# Antibody Fv substitutions against UPF0310 protein D0C36_05250

The target is UPF0310 protein D0C36_05250 from Bacteroidota.

Target sequence: MATRFWVVVTSRDHALDGEKAGIVQVNHGKNAPLKRMAAGHKVLYYASKMGIGQKELCQRFVALATLTDDDIFQHEMTSTFKPYRRKATYEQVKEAEIRPLIDDLEFIKVKEKWGYIFRTGFFEINQHDFDLIISHMHK

Starting Fv, numbered sequentially along each chain: VH: QVQLVQSGAEVKKPGASVKVSCKASGYNVDTLIIHWVRQAPGQGLEYMGWIVLISGLTNYAQKFQGRVTMTRDTSISTVYMEVRRLRSDDTAVYYCATGWTSLKVWGQGTLVTVSS VL: DIVMTQSPSSLSASVGDRVTITCRASQNIYNNLHWYQHEPGKAPKLLIYAASKLAGGVTSRFSGSGSGTDFTLTISTLQPEDFATYYCLQRLNRYKTFGGGTKVDIK

All structures and binding effects here are predictions from modelled interfaces, not measurements.

## Design 1

Where heavy-chain L57I and light-chain R94F are made, predicted affinity drops sharply. In the parent, L57 rests against target D131 and S135, while R94 forms a salt bridge and a backbone hydrogen bond with target E106. Phenylalanine cannot pair with that carboxylate, a plausible cost, but the variant yields no reliable pose to inspect.

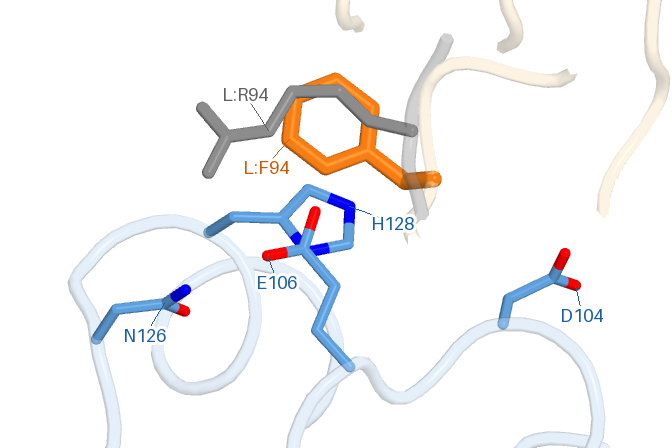
Light-chain R94F near target E106 and H128, with the old side chain gray, the new one orange and target residues blue. These views use one predicted model apiece and draw its polar contacts as dashes; a bond that most other predictions lack is treated as absent in the text.

## Design 2

For heavy-chain W50L with light-chain L92V, computed binding is much lower. The parent's W50 lies against target H128, whereas L92 only grazes target K109 and K111. Losing the broad indole seems the likelier problem, though the new complex is too uncertain to tell.

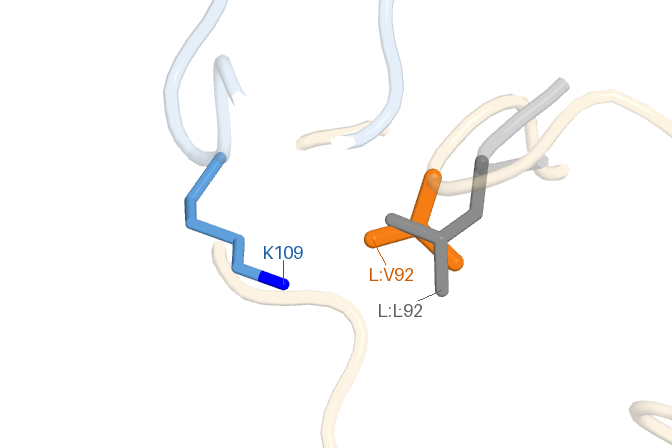
Light-chain L92V beside target K109.

## Design 3

Heavy-chain W100Y/S102G makes for a better predicted binder, which becomes the parent. In CDR-H3, Y100 keeps the contact with target P100, and G102 keeps the backbone hydrogen bond to target D103. Neighbouring heavy-chain T101 loses its own bond to D103, so the contacts do not explain the gain.

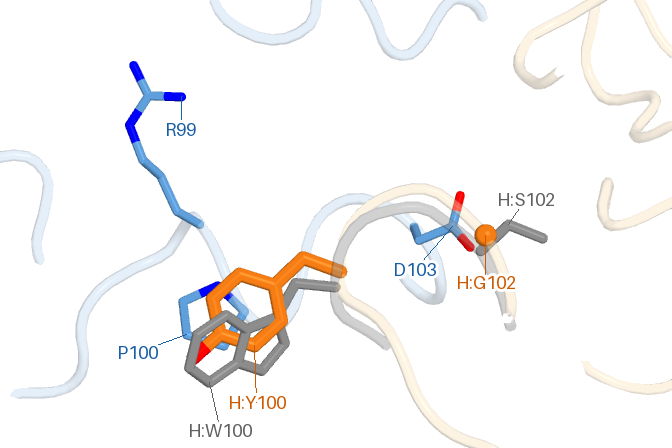
Heavy-chain W100Y/S102G with target R99, P100 and D103.

## Design 4

With heavy-chain L57V and light-chain R94F in place, predicted binding falls steeply, and no dependable pose emerges. Valine shortens the side chain facing target D131 and S135, and phenylalanine again removes the charge opposite target E106. Both R94F designs also put a beta-branched residue at heavy-chain 57, so either change could be responsible.

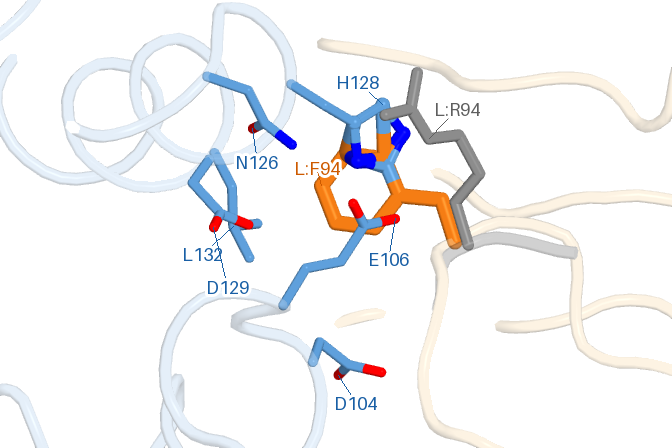
Light-chain R94F among target D104, E106, N126 and H128.

## Design 5

In the presence of heavy-chain L57K/Y100Q, modelled binding appears greatly diminished. K57 still meets target D131 but loses S135, and Q100 still touches target P100. Both substitutions trade hydrophobic surface for flexible polar groups, which are probably costlier to bury.

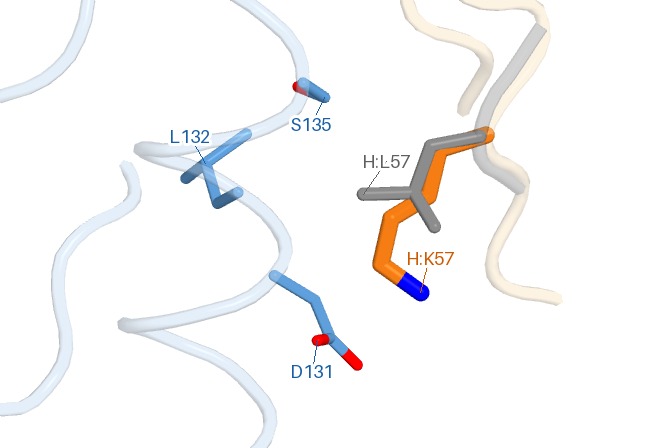
Heavy-chain L57K with target D131, L132 and S135.

## Design 6

With heavy-chain Y100F and light-chain Y30N/N31T/L92V in place, the target is predicted to be engaged better than by the parent. F100 now contacts target R99 as well as P100. In CDR-L1, N30 keeps target V110 but gives up K109, and T31 adds packing to the existing hydrogen bond with target E112. V92 remains peripheral.

Elsewhere, light-chain N32 gains a hydrogen bond to the target K111 backbone, light-chain A50 meets target E112, and heavy-chain L57 reaches target L132. The fit seems broadly closer, and all four substitutions carry forward without any one earning the credit.

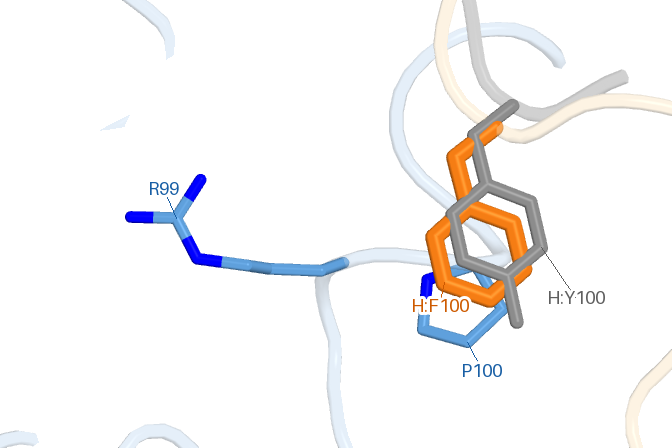
Heavy-chain Y100F with target R99 and P100.

## Design 7

Where heavy-chain F100D and light-chain N30L are made, expected affinity plunges. D100 scarcely reaches target R99 and P100, and puts a negative charge near target D103, which probably repels it. L30 contacts target K109 instead of V110, and light-chain N32 loses its bond to target K111.

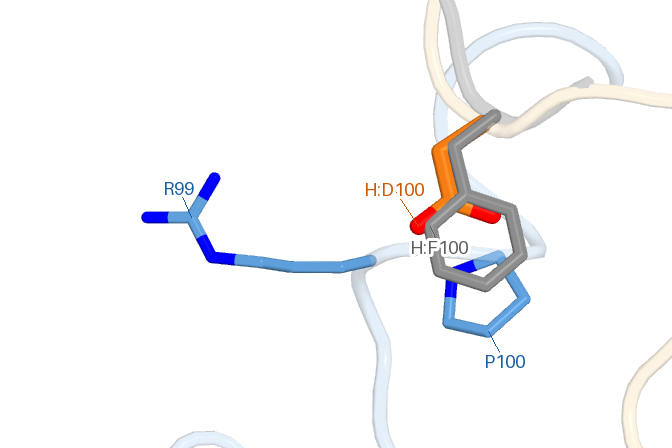
Heavy-chain F100D with target R99 and P100.

## Design 8

For heavy-chain F100Y/T101L, predicted binding is about steady, and the parent stays. Y100 hydrogen-bonds to target R99 and exchanges contact with P100 for I102. Where T101 only brushed target D103, L101 makes a backbone hydrogen bond to it and lies against target K111 and E112. Why these additions bring no clear gain is not evident.

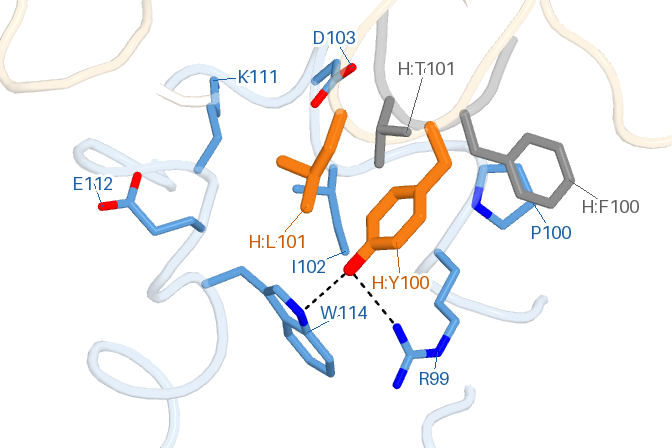
Heavy-chain F100Y/T101L with target R99, I102, D103, K111 and E112.

## Design 9

Heavy-chain F100S with light-chain T31N/N93F makes for a far worse predicted binder. Serine is too small to cover target R99 and P100 as the ring did. N31 keeps the hydrogen bond to target E112 but not the packing, and F93 largely loses target E106. The three indirect gains of design 6 also disappear, and an added salt bridge from light-chain R91 to target D104 evidently does not compensate.

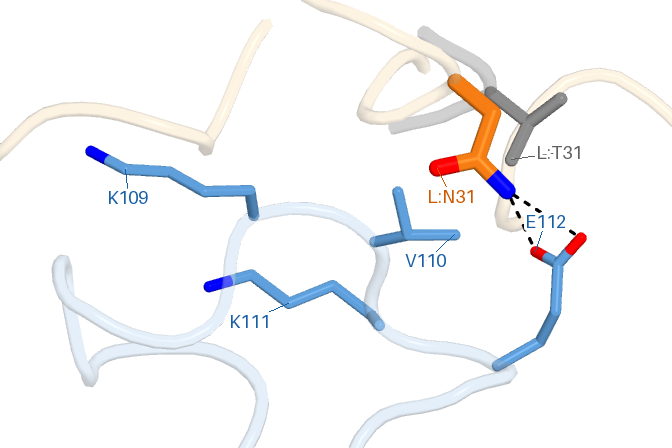
Light-chain T31N beside target K109 through E112.

## Design 10

With heavy-chain I33W/F100Y in place, computed binding falls far below the parent's, leaving no trustworthy pose. The parent's I33, in CDR-H1, sits against target D104. Since tyrosine at heavy-chain 100 is tolerated in earlier designs, crowding by the bulky W33 is the natural suspect.

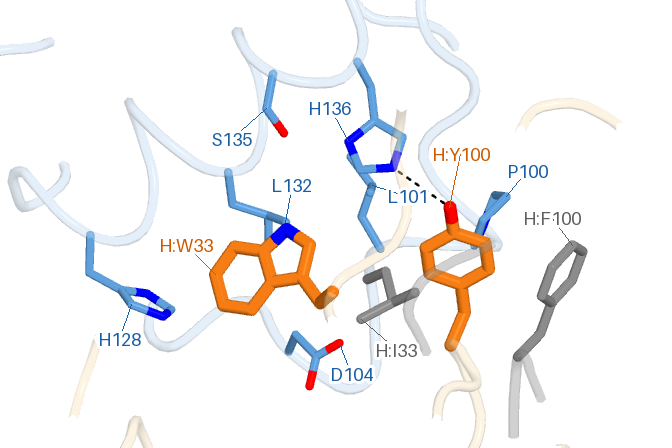
Heavy-chain I33W/F100Y with target P100, L101, D104 and L132.

## Design 11

In the presence of heavy-chain G99S/F100Y and light-chain R91M, modelled binding appears enhanced. S99 edges toward target D103 and D104, where glycine made no steady contact, and Y100 trades packing against target P100 for a hydrogen bond to R99. M91 stays against target D103 but gives up arginine's salt bridge there and its contact with target K111.

Backbone hydrogen bonds also form from heavy-chain T101 to target D103 and from light-chain V92 to target K111, and may outweigh the lost ion pair. All three substitutions enter the parent.

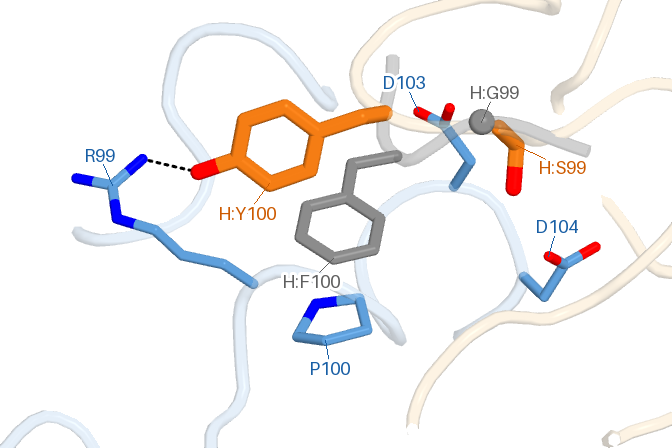
Heavy-chain G99S/F100Y with target R99, P100, D103 and D104.

## Design 12

With heavy-chain T101L and light-chain V92L in place, predicted engagement is better than the parent's, and both are kept. Each retains its backbone hydrogen bond. L101 adds contact with target K111 and E112, probably along their aliphatic stems, while heavy-chain Y100 reaches target I102. The same leucine contacts bring no net gain in design 8, so the benefit may depend on the surrounding residues or on restoring L92.

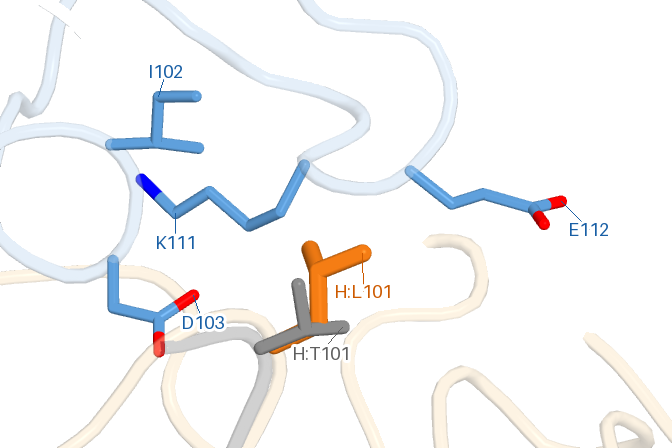
Heavy-chain T101L with target I102, D103, K111 and E112.

## Design 13

Where heavy-chain S99Q/G102S is made, predicted affinity declines. The parent's S99 now hydrogen-bonds to target D103, whereas the longer glutamine bonds to the target P100 backbone. S102 preserves glycine's backbone bond to D103. Light-chain K53 gains contact with target E112, but heavy-chain Y100 loses target I102, suggesting a less favorably seated CDR-H3.

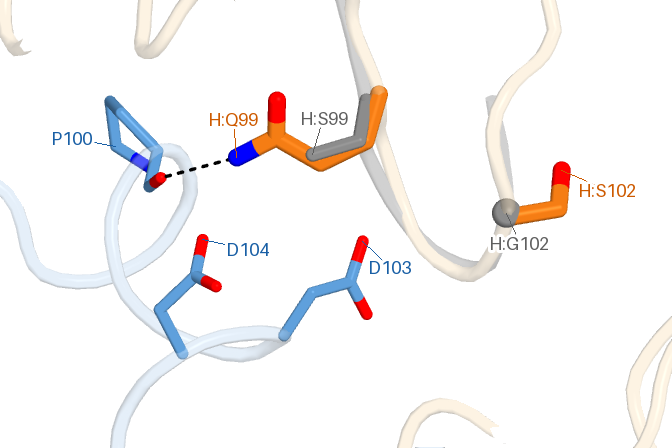
Heavy-chain S99Q/G102S with target P100, D103 and D104.

## Design 14

For heavy-chain I33A/S99Y with light-chain R94Q/K96S, computed binding is far lower. Without a credible pose, we can only reason from the parent. Alanine would shrink the contact with target L101, D104 and L132, and tyrosine could crowd target D103. The light-chain substitutions remove the charges that pair with target E106 and D104.

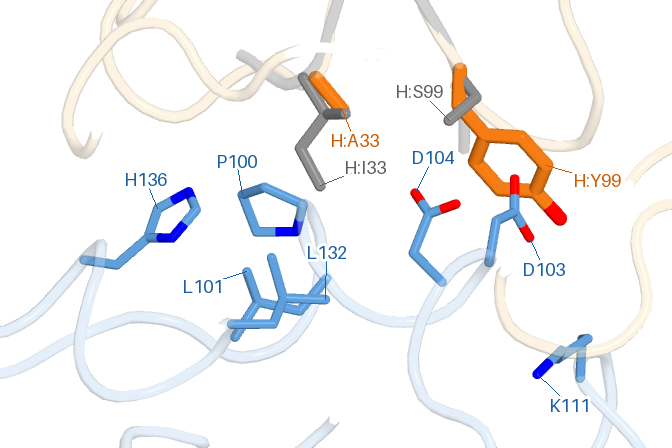
Heavy-chain I33A/S99Y laid onto the parent's pose, near target L101, D103, D104 and L132.

## Design 15

Heavy-chain I33L with light-chain N30L makes for an essentially unchanged predicted binder, so the parent stands. L33 keeps target D104 and L132 but loses L101. L30 stays against target V110 and replaces a hydrogen bond to the K109 backbone with packing against that residue. Both substitutions roughly conserve size, which may be why they are tolerated.

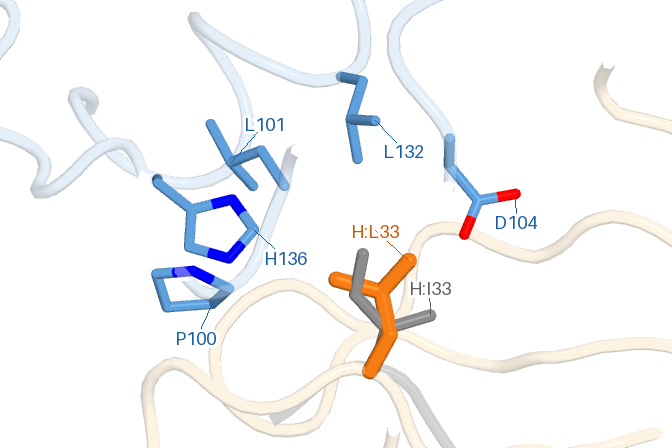
Heavy-chain I33L with target L101, D104 and L132.

## Design 16

With heavy-chain Y100I/L101T and light-chain N32M/N93T in place, the target is predicted to be engaged far worse than by the parent. I100 loses target R99 and I102, and T101 retains only the backbone bond to target D103. M32 still touches target K111 but lacks the amide that bonded to the K109 and K111 backbone, while T93 hardly reaches target E106. These losses probably add up, though their shares cannot be separated.

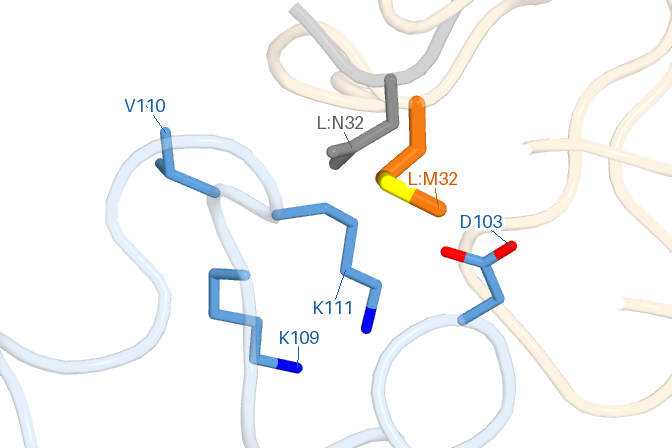
Light-chain N32M with target D103, K109, V110 and K111.

## The best design

Design 12 is the best overall, with a confidently modelled interface and far better predicted binding than the start. It carries heavy-chain G99S/W100Y/T101L/S102G and light-chain Y30N/N31T/R91M.

Its sequence: VH: QVQLVQSGAEVKKPGASVKVSCKASGYNVDTLIIHWVRQAPGQGLEYMGWIVLISGLTNYAQKFQGRVTMTRDTSISTVYMEVRRLRSDDTAVYYCATSYLGLKVWGQGTLVTVSS VL: DIVMTQSPSSLSASVGDRVTITCRASQNINTNLHWYQHEPGKAPKLLIYAASKLAGGVTSRFSGSGSGTDFTLTISTLQPEDFATYYCLQMLNRYKTFGGGTKVDIK

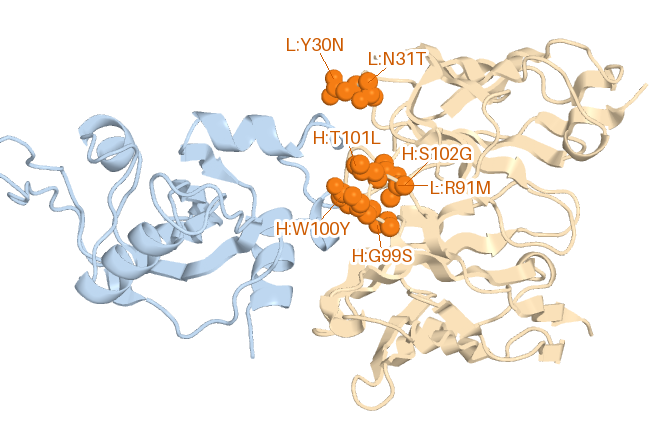
The whole final complex, with the target pale blue, the binder pale orange and side chains that differ from the start as orange spheres.

## What this target wants

Every design changes several residues, so preferences at single positions are inferences. The predictions favor a CDR-H3 fitted closely around target D103, with a small serine at heavy-chain 99 and backbone hydrogen bonds from L101 and G102, the leucine also covering target K111 and E112. Heavy-chain 100 does best with tyrosine or phenylalanine against the target helix at R99 to I102. Every design with a nonaromatic residue there fares far worse.

On the light chain, the predictions favor N32 for bonding to the backbone of target K109 and K111, N93 beside target E106, and positive R94 and K96 opposite target E106 and D104. Not every salt bridge is needed, since methionine serves at light-chain 91.

Around target H128 to S135, they favor hydrophobic heavy-chain residues: W50, L57, and isoleucine or leucine at 33. They argue against large size changes at heavy-chain 33, long or bulky residues at heavy-chain 99, losing the ring at heavy-chain 100, and removing the positive charges at light-chain 94 and 96.